# A nanobody against a DUF4313 protein

The target is a DUF4313 domain-containing protein from Mammaliicoccus sciuri.

Target sequence: MKVNYNNKTLKIDVELYLTGTTGIIAYDEDGEVYGQLTTNTVVPMLEEWITVDTNNYPSVDKALIEAGIIEQEPITYVHSGFCSYPMYSLTDEVCSIALESSE

Starting nanobody, numbered sequentially along the chain: DVQLQESGGGLVQAGGSLRLSCAASGSVDDFRRMGWWRQAPGKEREFVARISKDGTTDLADSVKGRFTISIDSAENTLALQMNRLKPEDTAVYYCFARYRGYYWGQGTQVTVSS

None of these binders has been made or tested, so every structure and binding effect here is computed.

## CDR1 and CDR2 at the acidic loop

The first round is R33->T/R50->W. The binder's R33, in CDR1, forms salt bridges with target E47 and E48 and rests against L46. Its R50, in CDR2, also rests on L46 and hydrogen-bonds to the target's M45 backbone. The predicted binding outlook is negative, and no reliable pose emerges. Removing positive charge beside an acidic loop is a plausible cause.

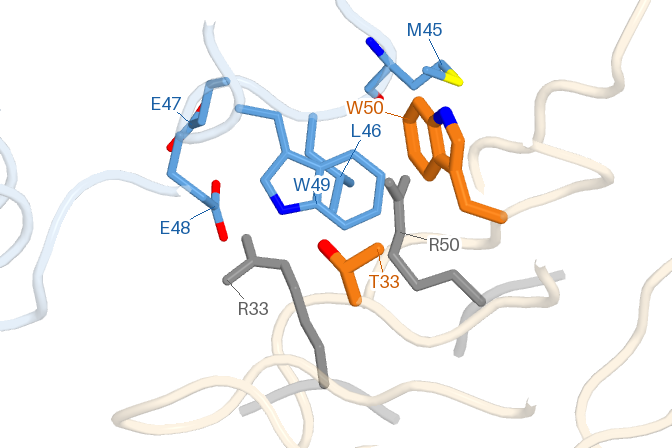
R33->T/R50->W beside target M45 to W49, with old side chains in gray, new ones in orange and target residues in blue. Here and below, any dashes link polar atoms that lie close in one sampled model; the text follows the consensus of the predictions, so the two can differ.

R33->L/R50->Q replaces the same arginines, with their contacts along target M45 to E48. As a result, some predicted affinity is lost. The pose is again uncertain, perhaps because neither leucine nor glutamine can form a salt bridge. The starting design remains the baseline.

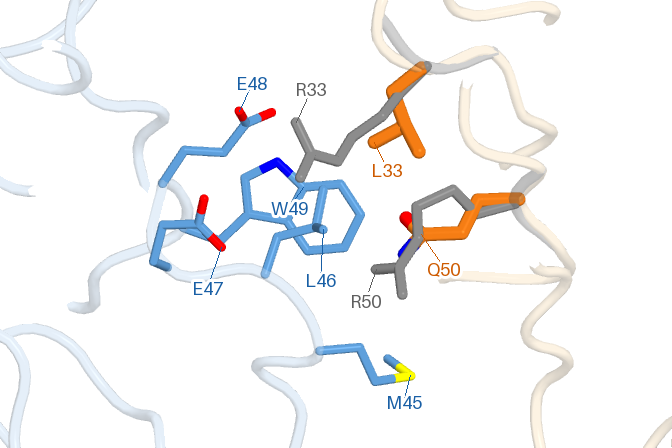
R33->L/R50->Q near target M45 to W49, overlaid on the baseline pose.

## CDR3 and the surface around W49

Next comes R98->H/R100->Q, both in CDR3. R98 pairs with target E71 and D92 and hydrogen-bonds to S89 and the L90 backbone, while R100 only grazes D92. The modelled hold becomes much tighter, and this is the new baseline.

H98 hydrogen-bonds to target E48 and E71, and Q100 still just brushes D92. Elsewhere, binder R33 moves from target L46 onto E48, binder F47 trades M45 for P44 and L46, and binder R50 releases the M45 backbone. A compact histidine may let the whole face settle better, though the two swaps share the credit.

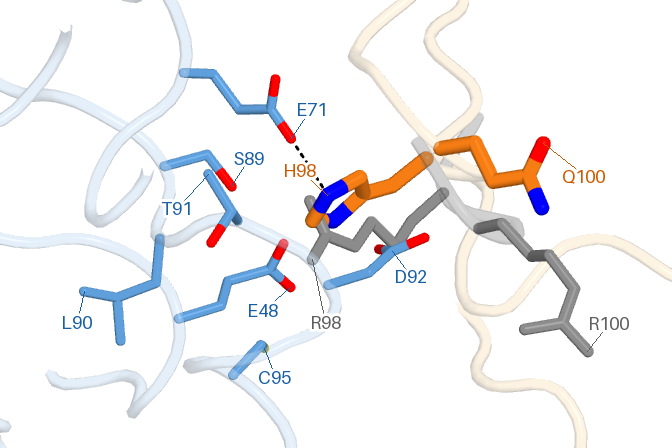
R98->H/R100->Q with target E48, E71, S89, L90 and D92.

F96->V shrinks a CDR3 residue that lies against target W49. The computed outlook is strongly negative, with no dependable pose. Valine is probably too short to cover the tryptophan as an aromatic ring can.

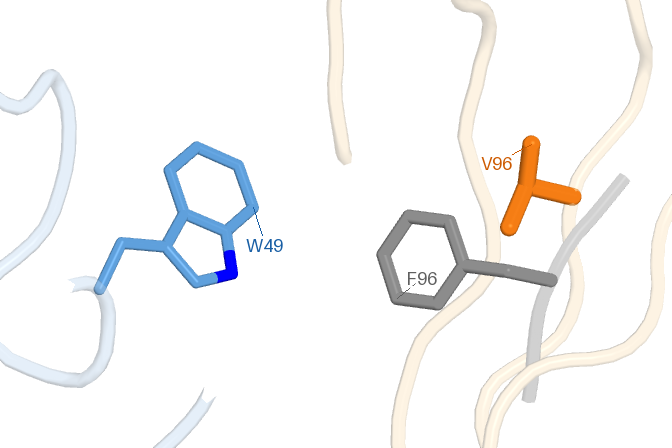
F96->V beside target W49.

R33->Q/Q100->S changes the binder's partner for target E47 and E48, along with its light touch on D92. Much predicted affinity is lost, and the complex is poorly defined. Glutamine is polar but uncharged, so I suspect the missing salt bridges, without ruling out the serine.

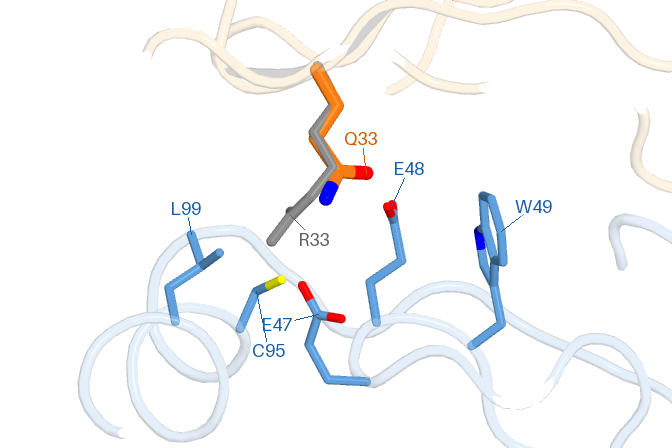
R33->Q near target E47, E48 and W49, overlaid on the baseline pose.

In R33->K/H98->R, the outgoing arginine pairs with target E47 and E48, and the histidine hydrogen-bonds to E48 and E71. The expected hold is far looser, and no convincing pose appears. Both new residues are cations facing acids, which suggests that shape matters as well as charge.

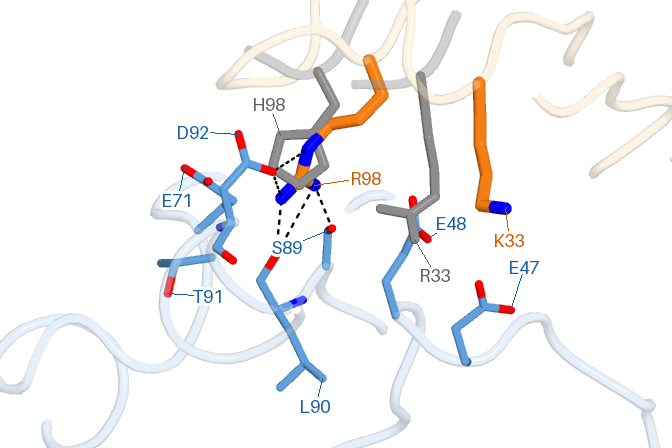
R33->K/H98->R with target E47, E48, E71 and D92.

## Around L46, E71 and the acidic loop

D58->S alters a CDR2 residue that leans on target L46. Predicted binding is much worse, and the placement is unreliable. That modest contact does not explain so large an effect.

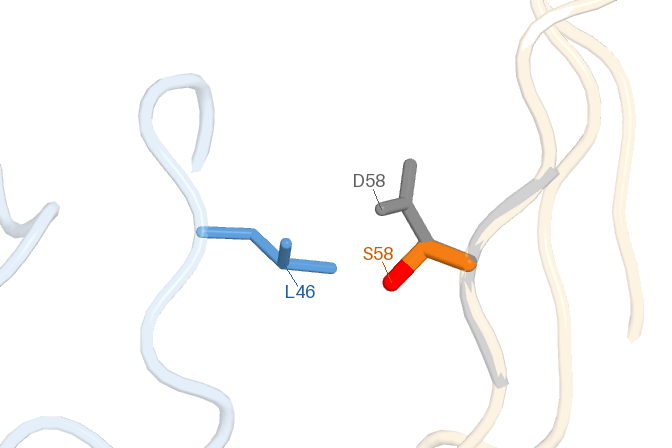
D58->S beside target L46, overlaid on the baseline pose.

G101->A/Y102->V returns to CDR3. G101 skims target E71, while Y102 hydrogen-bonds to E48 and W49 and packs against W49, E71, I75 and S89. Computed affinity falls sharply, leaving no trustworthy pose. Valine offers no side-chain hydrogen bond and alanine may restrict a turn that glycine allows, so either could be responsible.

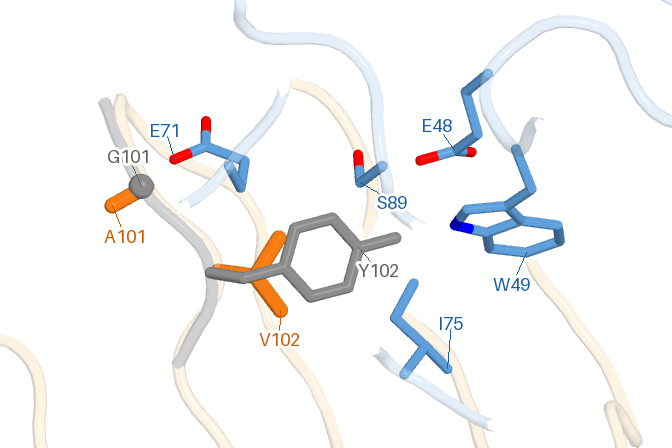
G101->A/Y102->V with target E48, W49, E71, I75 and S89, overlaid on the baseline pose.

R33->K/Q100->R swaps the arginine at target E47 and E48 and the glutamine at the edge of D92. The modelled grip is much weaker, with no settled pose. Lysine may be a poor substitute for arginine's broad, flat guanidinium, or the restored R100 may be unfavorable.

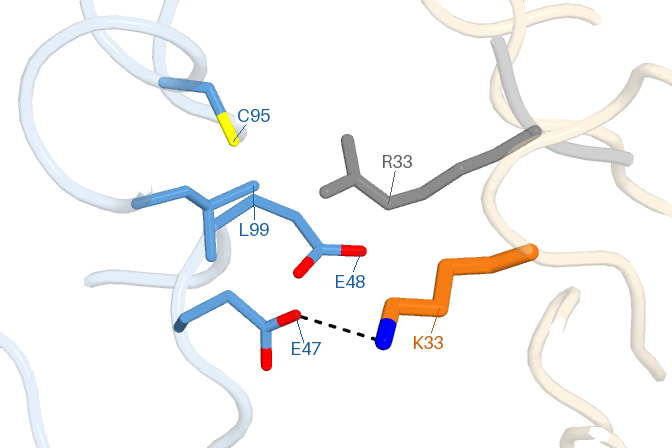
R33->K near target E47 and E48.

Y99->W/G101->D changes a CDR3 tyrosine with no lasting target contact and the glycine that skims target E71. The predicted outlook is very poor, and the binder cannot be placed with confidence. Aspartate could repel E71 or strain the loop, though the tryptophan's bulk may also contribute.

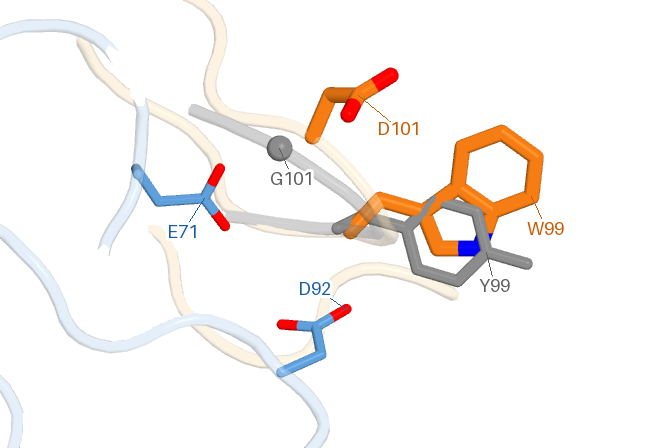
Y99->W/G101->D near target E71 and D92, overlaid on the baseline pose.

With R33->K/F96->L, the residues replaced are the binder's partners for target E47 and E48 and for W49. The result is a large loss of expected affinity and an uncertain pose. Leucine, like valine, lacks a ring to lay against W49, but the lysine prevents a clean reading.

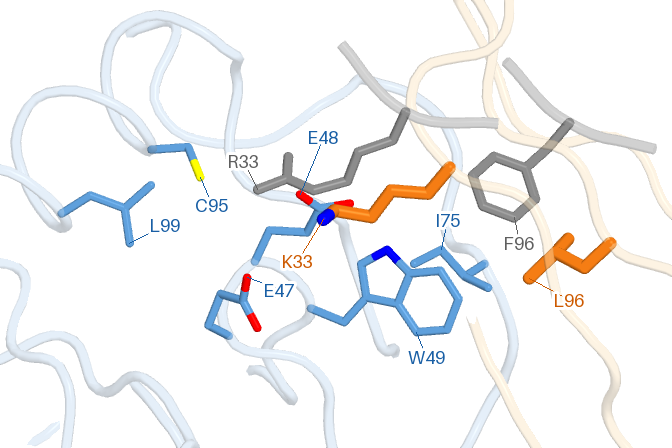
R33->K/F96->L with target E47, E48, W49 and I75.

R50->F/D58->G lies wholly in CDR2. In this baseline, R50 forms salt bridges with target E47 and E48 and packs on L46 and W49, while D58 touches L46. The computed hold is far looser, with no clear pose. Phenylalanine cannot balance the glutamates, and the earlier serine swap suggests that losing D58 is costly in itself.

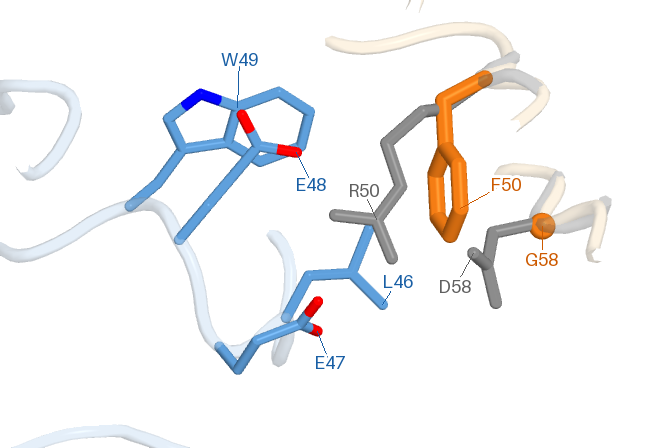
R50->F/D58->G with target L46 to W49, overlaid on the baseline pose.

## CDR3 beside E71, S89 and D92

H98->R/Y102->H replaces the histidine bonded to target E48 and E71 and the tyrosine spanning E48, W49, E71, I75 and S89. The binding forecast is strongly unfavorable, and no pose is credible. Both rounds that restore R98 fare badly, hinting that it fits less well than histidine, though each includes another swap.

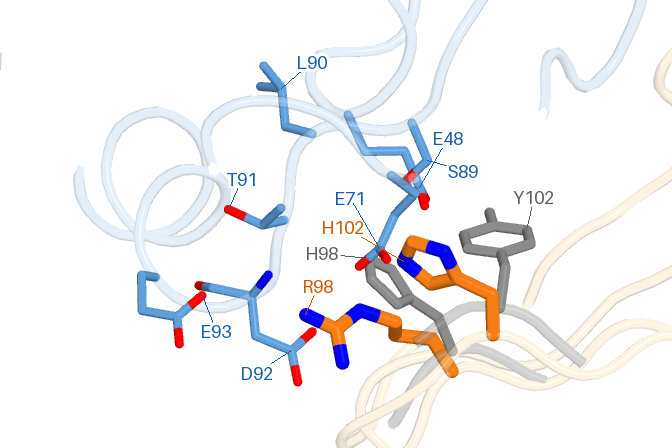
H98->R/Y102->H near target E48, E71, S89 and D92, overlaid on the baseline pose.

D30->S/Y102->D pairs a CDR1 residue that makes no steady contact with that same well-connected tyrosine. Predicted affinity rises greatly, and the baseline takes both swaps.

S30 also stays off the target. D102 packs against target E71 and hydrogen-bonds to S89, and the binder's G101 backbone gains a hydrogen bond to E71. A short polar residue may let the loop sit closer, while removing D30 may ease repulsion from this acidic target. Neither swap is tried alone, but the tyrosine is evidently dispensable here.

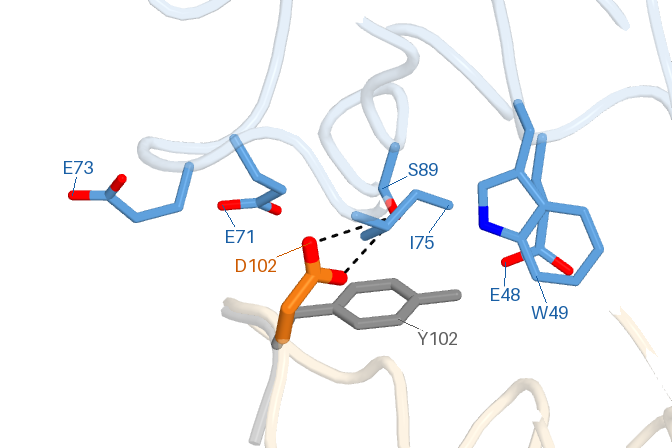
Y102->D with target E48, W49, E71, I75 and S89.

Y99->E changes a binder residue that now just reaches target D92. The modelled hold slackens greatly, and the pose is unresolved. A new carboxylate near D92 probably brings repulsion, although the loop's shape could also suffer.

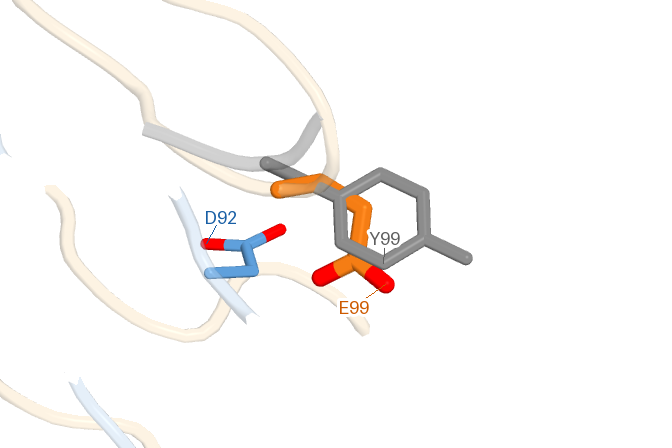
Y99->E near target D92, overlaid on the baseline pose.

## From the acidic loop across W49 to D92

R33->K/R50->K exchanges both arginines that pair with target E47 and E48. R33 also packs on E48, and R50 on L46 and W49. The computed outlook is strongly negative.

K33 keeps the E47 salt bridge and the E48 packing, but K50 retains only L46. Binder D58 leaves target L46, and binder H98 switches its hydrogen bond from E71 to D92. Since charge is unchanged, arginine's reach and ability to bridge neighboring carboxylates seem to be what is missing.

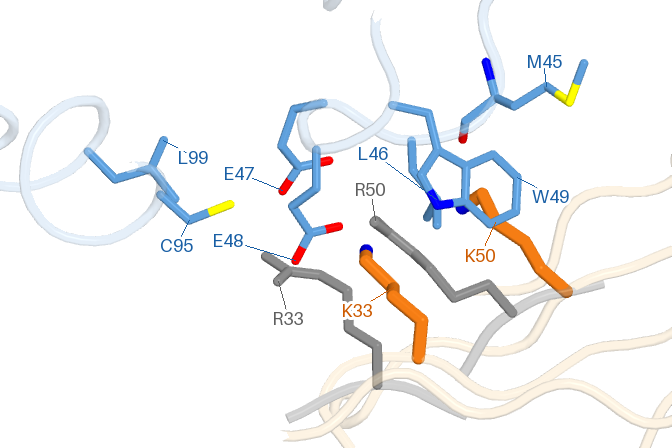
R33->K/R50->K with target M45 to W49.

F96->W enlarges the ring that sits on target W49. Predicted affinity is gained, and the swap joins the baseline. W96 packs against target E48 and I75 as well as W49. Binder H98 adds packing on E71 and a hydrogen bond to D92, giving up one to the L90 backbone. The broader ring appears to fill this site better, consistent with the poor showing of valine and leucine.

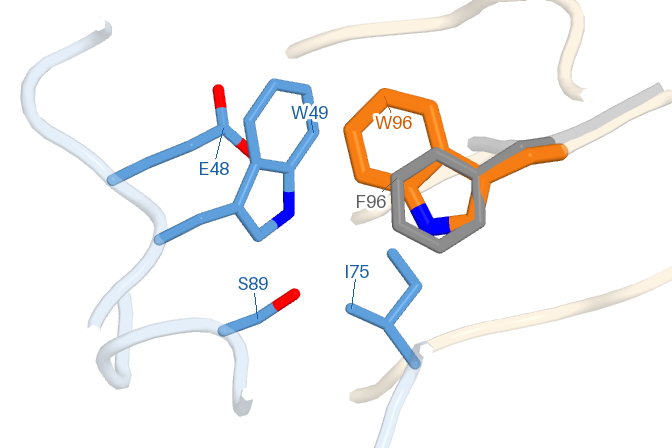
F96->W with target E48, W49, I75 and S89.

R32->Y replaces a CDR1 arginine that forms a salt bridge with target D92 and hydrogen-bonds to its backbone and to S96. The expected hold is much looser. Y32 finds no stable contact and the pose shifts, with binder W96 leaving target I75 and binder H98 losing its bond to D92. R32 therefore seems to anchor the binder's orientation.

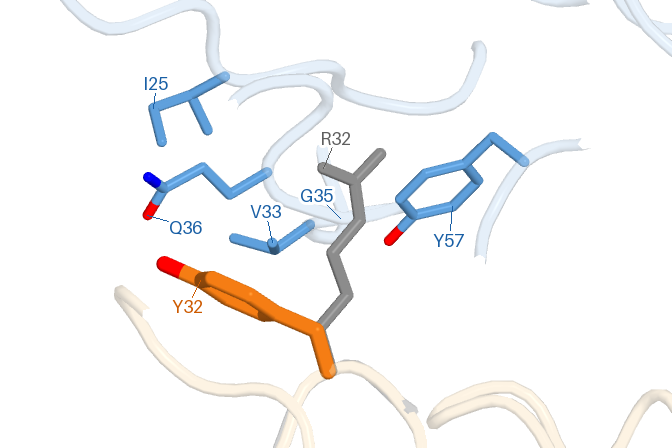
R32->Y near target I25, V33, G35, Q36 and Y57, with the earlier binder overlaid on the new pose.

## What the target wants

The best design carries D30->S/F96->W/R98->H/R100->Q/Y102->D. Its modelled interface is confident, and it is predicted to bind far better than the start.

Final sequence: DVQLQESGGGLVQAGGSLRLSCAASGSVDSFRRMGWWRQAPGKEREFVARISKDGTTDLADSVKGRFTISIDSAENTLALQMNRLKPEDTAVYYCWAHYQGDYWGQGTQVTVSS

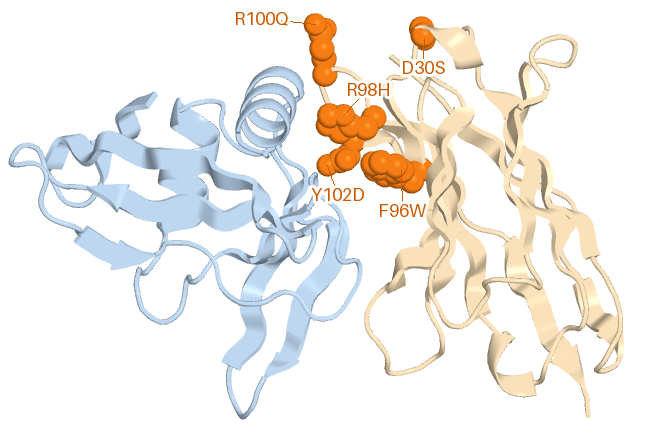
The final complex, with the target in pale blue, the binder in pale orange and side chains that differ from the start as orange spheres.

The predictions favor an aromatic center bordered by well-placed arginines. Binder position 96 wants a large ring, preferably tryptophan, over target W49. Framework residues W37, F47 and W104 extend that packing across target P44, L46, W49, I75 and T76, while binder E44 and R45 hold the target strand from T76 to H79. None of these framework positions is varied.

Around that center, the models favor keeping R32 for target D92 and S96, R33 and R50 for the E47 and E48 loop, and D58 beside L46. In CDR3 they favor compact polar residues, with H98 at target E71 and D92, D102 at S89, and Q100 and G101 contributing backbone hydrogen bonds. The evidence for these CDR3 choices, and for R33 and R50, comes from paired swaps.

The predictions argue against aliphatic residues at binder position 96, glutamate at 99, tyrosine at 32, and lysine or neutral replacements at 33 and 50. Acidic as this target is, the best design has fewer arginines than the start, so where a charge sits appears to matter more than how much is added.